Target, an archaeal peptidase A2 domain-containing protein: MGRIYRAVEISGNGGKEIAVAIVDTGADKTVISQTLANKIKTEMYGTFYAVCASQTMLKGRYADVVITEIRSKKQTKMPVGVSDVPFDTDDIDDDGIDVILEKNLKFNK

Starting binder, a 115-residue nanobody: QLQLVESGGGLVQAGGSMRLSCAASRNILDISVGWHRQAPGKQRELVAKIFVGRIKYADSVKGRFTISRDNTKNTVYLQMNSLKVEDTAVYYCAADDGFEGKYYWGQGTQVTVSS

This is the structural model for those sequences.
């Protein structure tokens, strides 16, 4: 019961998926797993680097996605990192985390 | 506030089947909902849970139990097949609302499997 997480819909170039996101107060960038990126068939570009509270460093490429918060139905279109390595999130009570949401992320008011 | 109401429990012969229902008082699309059970003298244990289409089962019930969700009815089901005497327990519906950080329990429904 200690963690705050969200059900989100992530939409890419070739699809959309509902995913589980954790809100990481130590993250300054929003990152999705490679598994999720493959499912939504997004076009990747550039190079990203990020440090998350539960992971030392993530690297990979960017993708443009639309993130929809399921509870509120509010959306934001933004670049996200697509991690080259599996997430090492301690999600004992969940069946996998595919999204790390940066702190202070705002959806449309 | 989220209220959970279980139904469908009762007495069944070993080898039989039973379906439990958990009706939620509001939309459950974005929360984790599942079943726990507690046999007399034992600790409460997770049986199955479903969250955004992701499903987890206890090892003891894999292949025999199926959890499913009907979002139009805000209801989660547990289909229990090939029931064994050791499945006898009070089954509780539970919901983990990670958006608010709140956890909810139903009142429980008794399942009794006779040999």
């Amino acid at each position: 019961m200690g963690r705050i997480y969200r059900a989100v819909e992530i939409s890419g170039n070739g699809g959309k998926e509902i995913a589980v996101a954790i809100v990481d107060t130590g993250a300054d960038k929003t990152v999705i797993s490679q598994t999720l990126a493959n499912k939504i068939k997004t076009e990747m570009y550039g190079t990203f680097y990020a440090v998350c509270a539960s992971q030392t460093m993530l690297k990979g490429r960017y993708a443009d996605v639309v993130i929809t918060e399921i509870r509120s139905k509010k959306q934001t279109k933004m670049p996200v990192g697509v991690s080259d390595v599996p997430f090492d999130t301690d999600d004992i009570d969940d069946d996998g985390i595919d999204v790390i949401l940066e702190k202070n992320l705002k959806f449309n008011k | 506030q989220l209220q959970l109401v279980e139904s469908g429990g009762g007495l069944v012969q070993a080898g039989g089947s039973m379906r439990l229902s958990c009706a939620a008082s509001r939309n459950i699309l974005d929360i984790s909902v599942g079943w726990h059970r507690q046999a007399p003298g034992k600790q409460r244990e997770l049986v199955a849970k479903i969250f955004v289409g992701r499903i987890k089962y206890a090892d003891s019930v894999k292949g025999r139990f199926t959890i499913s969700r009907d979002n139009t009815k805000n209801t989660v089901y547990l289909q229990m097949n090939s029931l064994k005497v050791e499945d006898t327990a009070v089954y509780y519906c539970a919901a983990d609302d990670g958006f608010e950080g709140k956890y909810y329990w139903g009142q429980g429904t008794q399942v009794t499997v006779s040999s």

The site has an uncharged patch on the target's strands, including Y5, I18 and V20, flanked by a loop bearing R71 and an acidic loop from D90 to D98. The nanobody meets target R71 with CDR1 and CDR3, and spans the patch and acidic loop with CDR2. Numbering is sequential along each chain, not by an antibody scheme. All structures and binding outcomes here are computed predictions, and none comes from an experiment.

Each candidate is compared with the parent sequence, the best design up to that point.

## Candidate 1: G98Y

Binder G98, in CDR3, makes a main-chain hydrogen bond with target Y5. Tyrosine is predicted to be tolerated, with no clear change, so the parent sequence stays. The new ring rests against target Y5 while binder F51 loses its contact there, so perhaps one interaction simply replaces another.

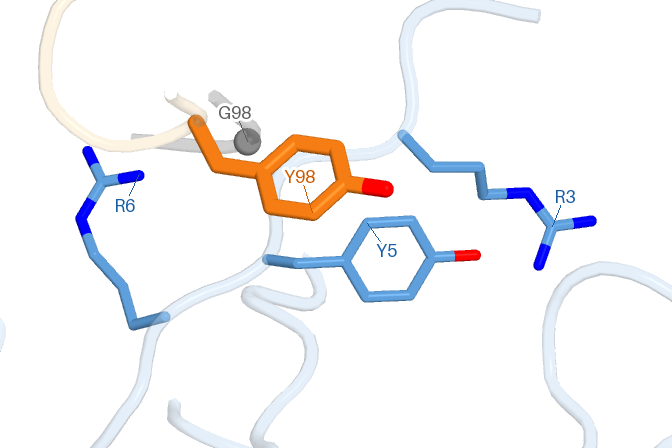
G98Y near target R3, Y5 and R6, with the old side chain gray, the new one orange and target residues blue. Only one of the repeated predictions is pictured each time, with dashes for its possible hydrogen bonds; the text goes by what most predictions agree on, which may be fewer bonds.

## Candidate 2: F51W + D96R

Binder F51, in CDR2, lies against target Y5 and V20, and binder D96, in CDR3, hydrogen-bonds to that same tyrosine. The pair is predicted to be severely damaging and is dropped. No reliable complex emerges, so either tryptophan's bulk or the charge reversal could be responsible.

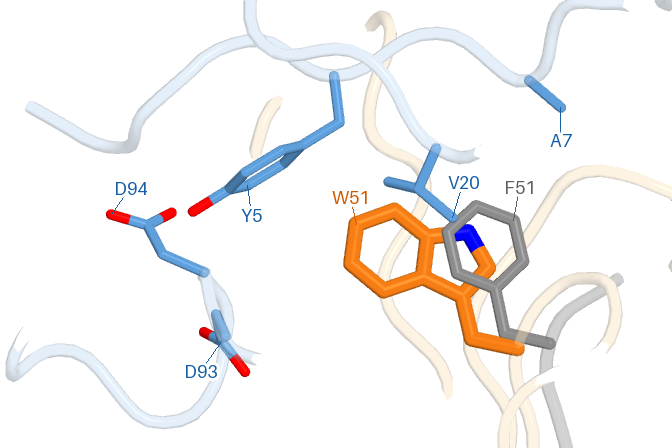
F51W among target Y5, A7, V20, D93 and D94.

## Candidate 3: F51K

Here lysine alone replaces the binder ring that covers target Y5 and V20. This is expected to hurt badly, and F51 stays. The nanobody cannot be placed with confidence, plausibly because burying a charge on this patch is costly.

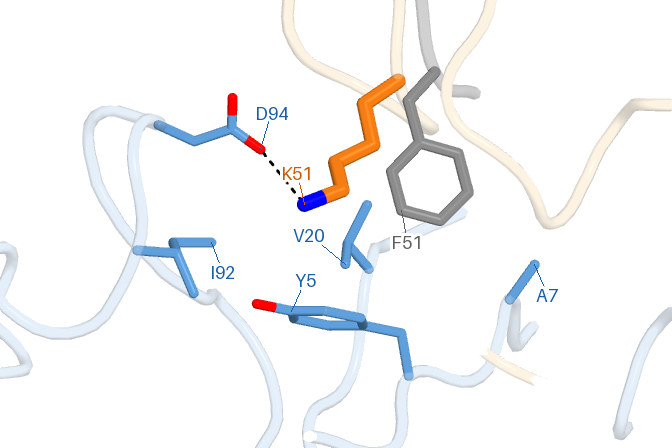
F51K with target Y5, A7, V20, I92 and D94.

## Candidate 4: G53N + G98H

Two binder glycines change: G53 in CDR2, which has no stable contact, and G98, with its backbone bond to target Y5. The combination is predicted to be advantageous and becomes the parent sequence.

The nanobody shifts, bringing its L29 onto target I18 and its V52 onto target A19. H98 packs against target Y5 and makes a backbone hydrogen bond with R6, while N53 only grazes target I18, V20 and D98. Histidine has the more substantial contacts, but neither mutation is tested alone.

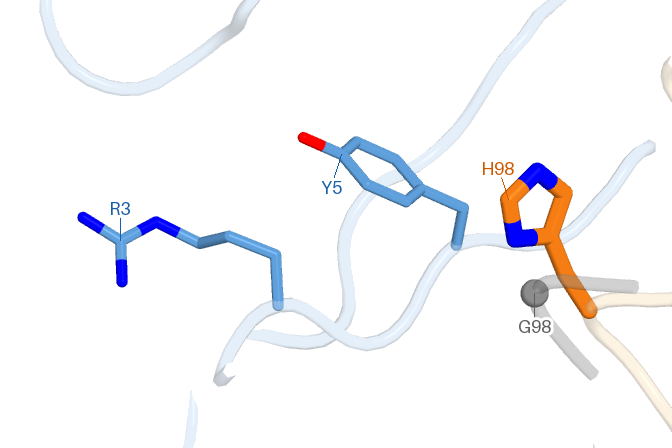
G98H beside target R3 and Y5.

## Candidate 5: K49R + D97G

Binder K49, in CDR2, brushes target D93, and binder D97, in CDR3, forms a salt bridge with target R71. The predicted damage is large, and both mutations are discarded. There is no dependable structure to inspect, though removing an acidic partner of R71 is a reasonable suspect.

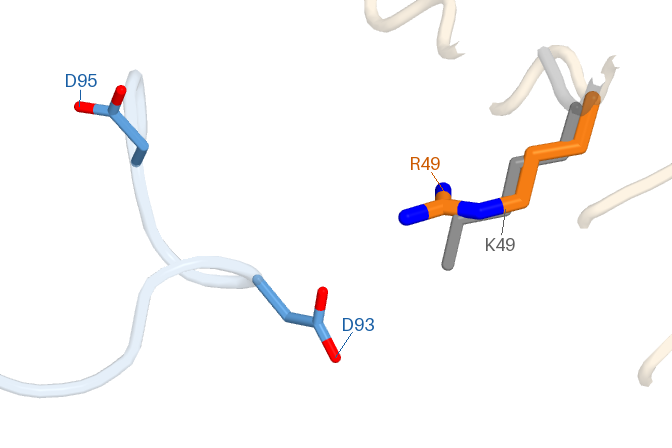
K49R near target D93 and D95.

## Candidate 6: I31V + F51E

Binder I31, in CDR1, just reaches target R71, while F51 covers target Y5 and V20. These mutations are expected to hurt and are not kept. V31 behaves much like isoleucine, but E51 retains only the V20 contact, and binder E100 loses its salt bridge to target R71. A carboxylate probably suits the patch poorly, although its effect is not isolated.

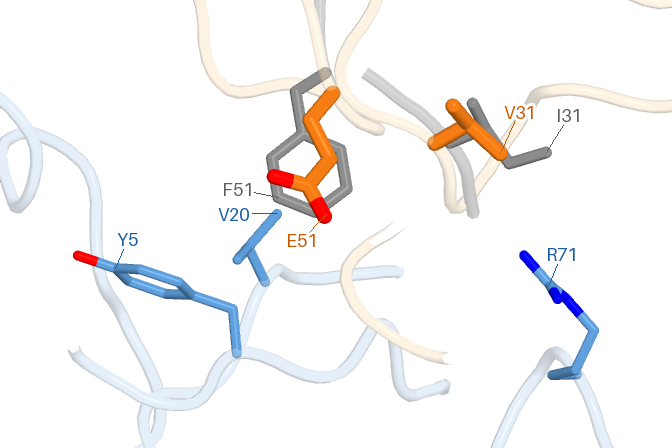
F51E and I31V with target Y5, V20 and R71.

## Candidate 7: R26L + F99I

Binder R26, in CDR1, sits near the like charge of target R71, and F99, in CDR3, lies against target R6, E69 and R71. The pair is predicted to be damaging, leaving the parent sequence unchanged. L26 makes no lasting contact and I99 misses target E69. The binder also loses its H98 bond to target R6 and its E100 bridge to R71, suggesting that the flat ring helps seat CDR3.

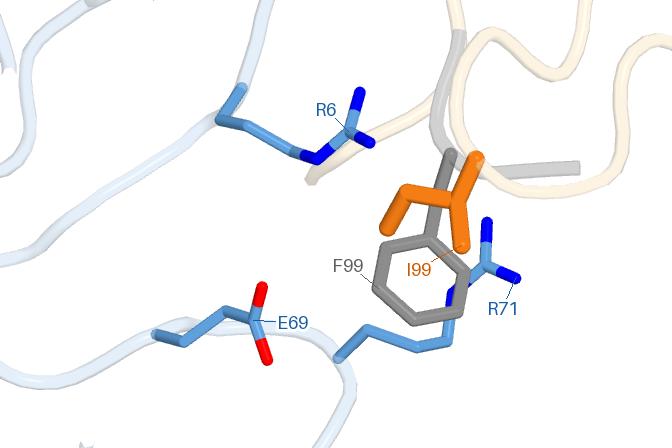
F99I against target R6, E69 and R71.

## Candidate 8: N53M + K56N

In CDR2, N53 skims target I18, V20 and D98, and K56 forms a salt bridge with target D94. Changing both is expected to hurt, so neither mutation goes forward. M53 only brushes target I18 and A19, and N56 scarcely reaches target D95. The lost charge pair may account for part of the cost.

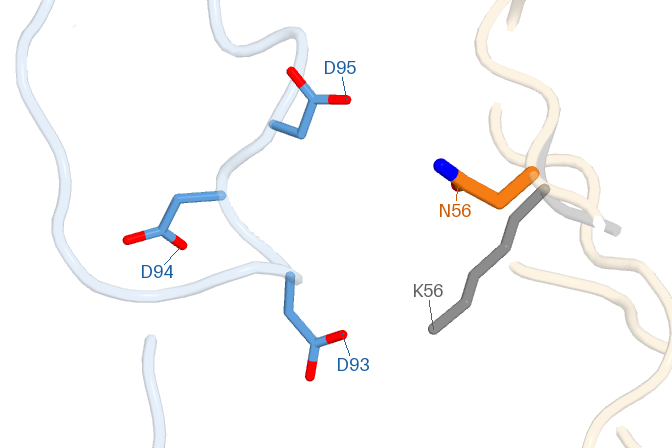
K56N beside target D93, D94 and D95.

## Candidate 9: D30W

Binder D30, in CDR1, nestles against target I70 and R71 and makes a salt bridge with the arginine. Tryptophan is predicted to be highly damaging and is rejected. No convincing binding mode results, probably because a large neutral ring matches neither the fit nor the charge of aspartate.

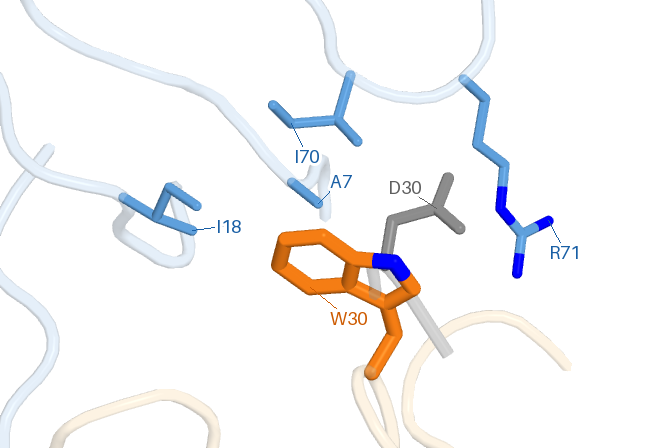
D30W among target A7, I18, I70 and R71.

## Candidate 10: F51M

Methionine replaces the binder phenylalanine over target Y5 and V20. The mutation is expected to help and enters the parent sequence. M51 keeps both contacts and adds target R6 and A7, although binder L29 and V52 let go of target I18 and A19, respectively. A flexible, nonpolar chain seems to follow this surface better than a rigid ring, without burying a charge.

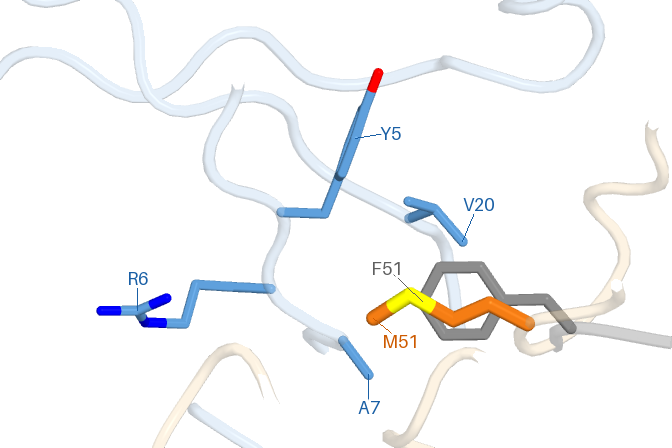
F51M with target Y5, R6, A7 and V20.

## Candidate 11: D30N + V52T

Binder D30 touches target I70 and pairs with R71, while V52, in CDR2, rests on target I18 and V20. Together the mutations are expected to hurt greatly, and they are set aside. No trustworthy complex is obtained. Both roughly preserve shape, which points to the lost charge, the added hydroxyl on a greasy surface, or both.

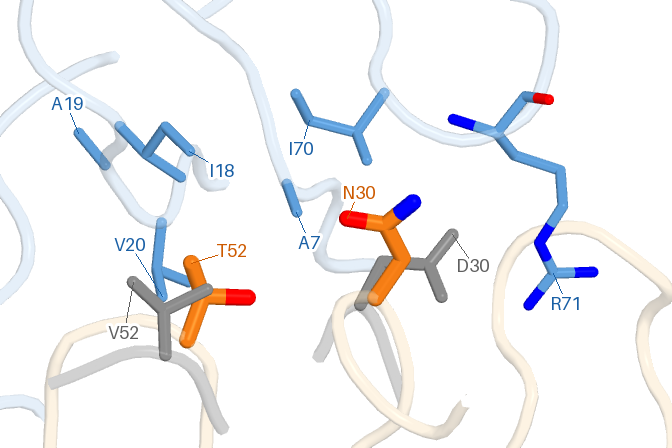
V52T and D30N laid onto the earlier design's pose, with target I18, V20, I70 and R71.

## Candidate 12: N53L

In the current parent sequence, binder N53 has no persistent target contact. Leucine is predicted to be very damaging, so asparagine stays. L53 engages target E17, L36, K39 and D98 in a shifted pose, where binder M51 leaves target Y5 and R6 and binder D30 no longer packs against R71. The new contacts apparently come at the expense of more valuable ones.

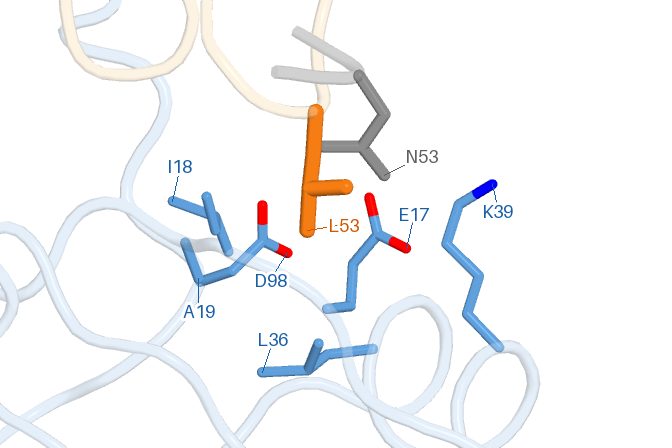
N53L near target E17, L36, K39 and D98, with the old binder laid onto the new pose.

## Candidate 13: D30Y + N53I

This candidate changes binder D30, the partner of target I70 and R71, along with the unengaged N53. Heavy damage is predicted, and the parent sequence stands. The nanobody again moves, with I53 on target E17, L36, K39 and D98, Y30 only grazing V20, and M51 off Y5 and R6. The resemblance to N53L suggests a similar displacement, perhaps compounded by the lost salt bridge.

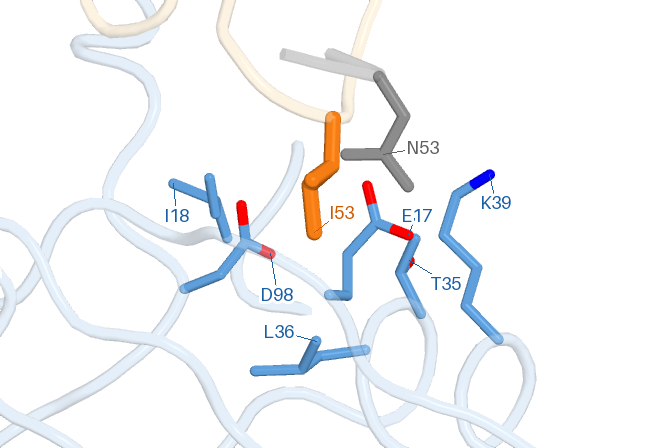
N53I near target E17, L36, K39 and D98, with the old binder superposed on the new pose.

## Candidate 14: V52W

Binder V52 spans target I18 and V20. Tryptophan is expected to hurt and is not adopted. It lies against target I18 and hydrogen-bonds to its backbone but gives up V20, so compact valine appears to fit better.

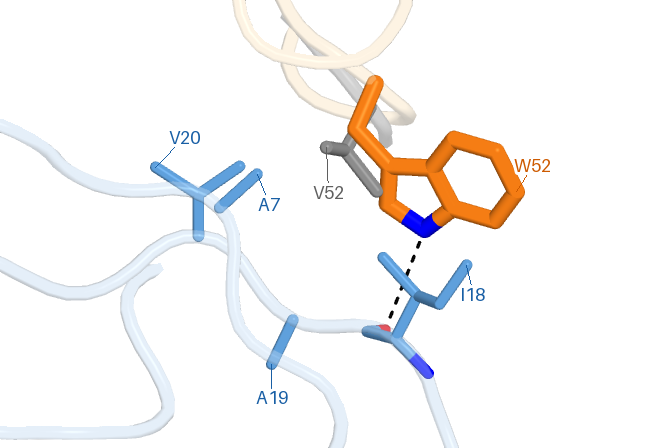
V52W with target A7, I18, A19 and V20.

## Candidate 15: R54K

Binder R54, in CDR2, contacts target V20 and I97, bonds to the D93 backbone and forms a salt bridge with D94. Lysine is predicted to be advantageous and joins the parent sequence. K54 touches target V20 and D93, bonds to the G96 backbone and pairs with D98. With charge conserved, the gain may reflect how the smaller amine fits the acidic loop.

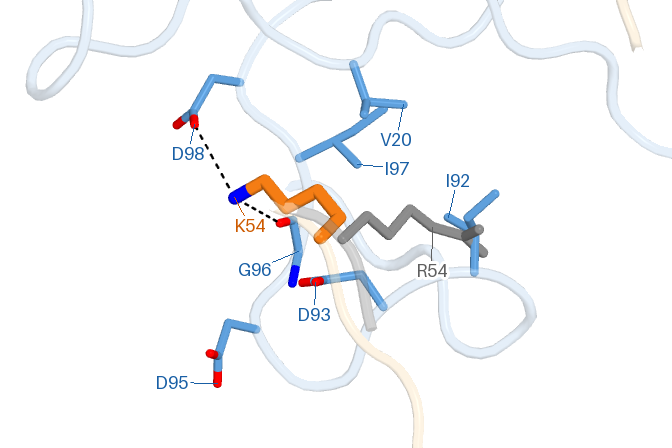
R54K among target V20, D93, G96 and D98.

## Candidate 16: R26L + I55K

Binder R26 remains close to target R71, and I55, in CDR2, makes a backbone hydrogen bond with target D93. The pair is expected to help, and both mutations are carried forward.

K55 makes backbone hydrogen bonds with target D93 and D94, L26 has no stable contact, and binder L29 and F99 pick up target I70 and R6, respectively. Less repulsion near R71 and more positive charge by the acidic loop could both contribute. R26L also appears in the unfavorable candidate 7, and its own effect is unresolved.

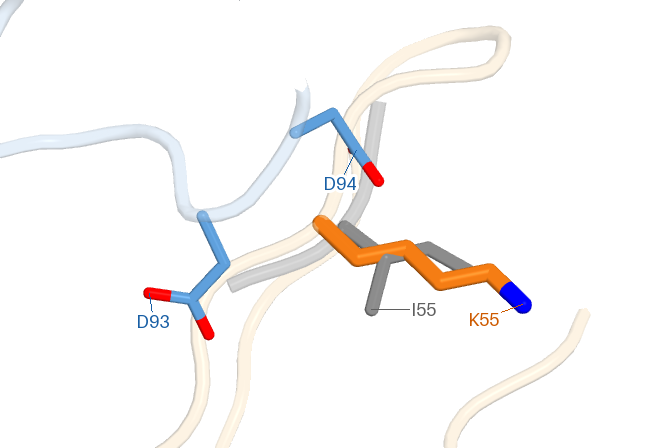
I55K beside target D93 and D94.

## Candidate 17: V52K + Y57F

In CDR2, V52 covers target I18 and V20, and Y57 has a backbone hydrogen bond with target D93. These mutations are predicted to be severely damaging and are dropped. The binding geometry is uncertain, but a charge on the hydrophobic patch seems a likelier cause than the missing hydroxyl.

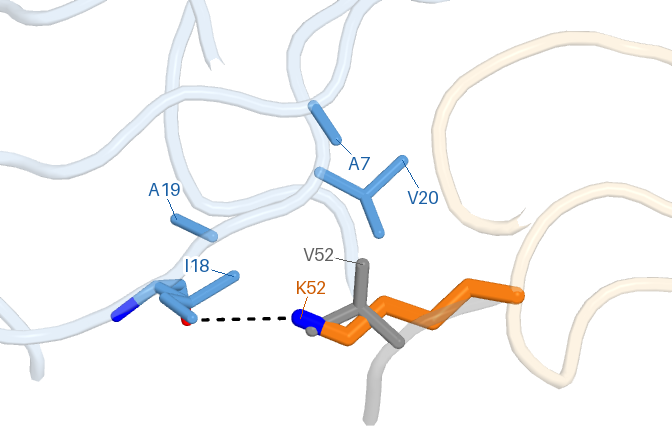
V52K with target A7, I18, A19 and V20.

## Candidate 18: I31P + F99K

Binder I31 lightly touches target R71, while F99 lies across target R6, E69 and R71. The combination is expected to hurt badly and is not retained. K99 gains a salt bridge with target E69 and still touches R71, but loses R6. P31 still grazes R71, yet binder L29 leaves target I18 and D30 leaves I70. Proline may distort CDR1, adding to the loss of the ring.

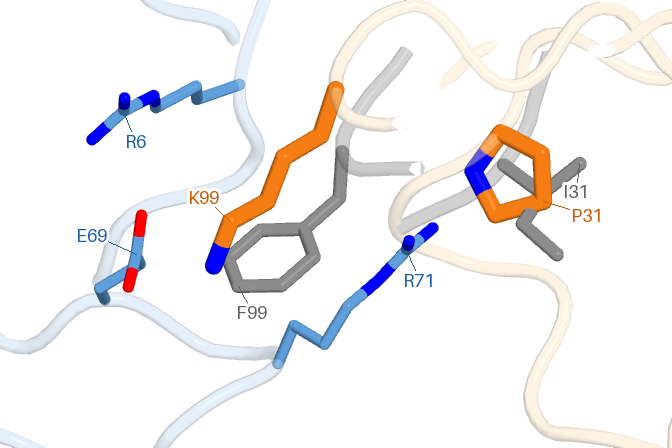
F99K and I31P near target R6, E69 and R71.

## Candidate 19: K54W + H98E

Binder K54 touches target V20 and I92 and bonds with G96 and D98, while binder H98 engages target Y5 and R6. The pair is predicted to be strongly damaging, so the parent sequence holds. W54 packs against target Y5, V20 and I97 without lysine's polar bonds, and E98 only skims target R3, I4 and Y5. Binder K49 also loses a salt bridge to target D91. Both mutations plausibly contribute.

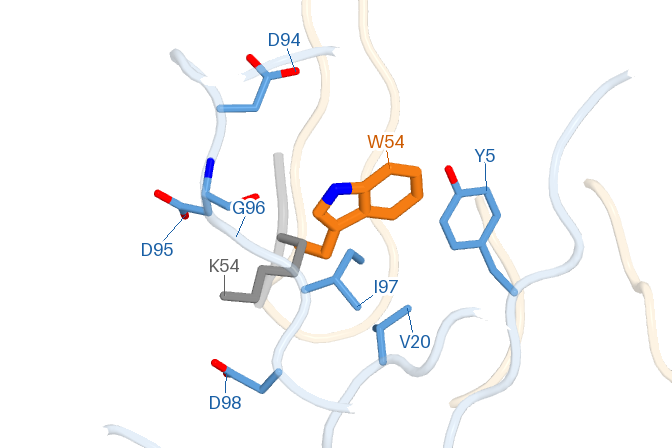
K54W among target Y5, V20, G96, I97 and D98.

## The final design and what the target wants

The best design overall is candidate 16, carrying R26L + F51M + G53N + R54K + I55K + G98H. It is predicted to bind far better than the start, with a confidently modelled interface.

Final sequence: QLQLVESGGGLVQAGGSMRLSCAASLNILDISVGWHRQAPGKQRELVAKIMVNKKKYADSVKGRFTISRDNTKNTVYLQMNSLKVEDTAVYYCAADDHFEGKYYWGQGTQVTVSS

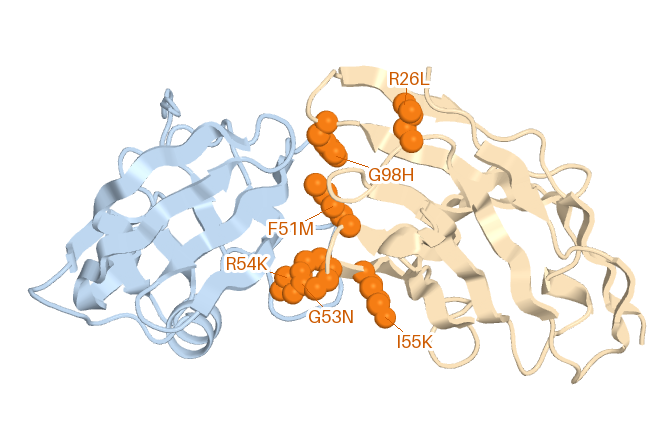
The whole final complex, with the target pale blue, the binder pale orange and side chains that differ from the start as orange spheres.

On the target's Y5, A7, I18 and V20 patch, the predictions favor modestly sized nonpolar side chains, with methionine at binder position 51 and valine at 52. Around target R71 they favor the binder acids D30, D97 and E100, along with the F99 ring, while binder H98 sits against target Y5. The target's acidic loop suits positive charge, especially lysine at binder position 54, supported by salt bridges from K49, K56 and framework K62 and backbone bonds from K55 and Y57.

The predictions argue against charge or tryptophan at binder positions 51 and 52, hydrophobic residues at 53, and giving up D30, D97 or F99, though several of these warnings rest on paired mutations. Extra contacts appear to be a poor trade when they draw the nanobody away from target Y5 and R71.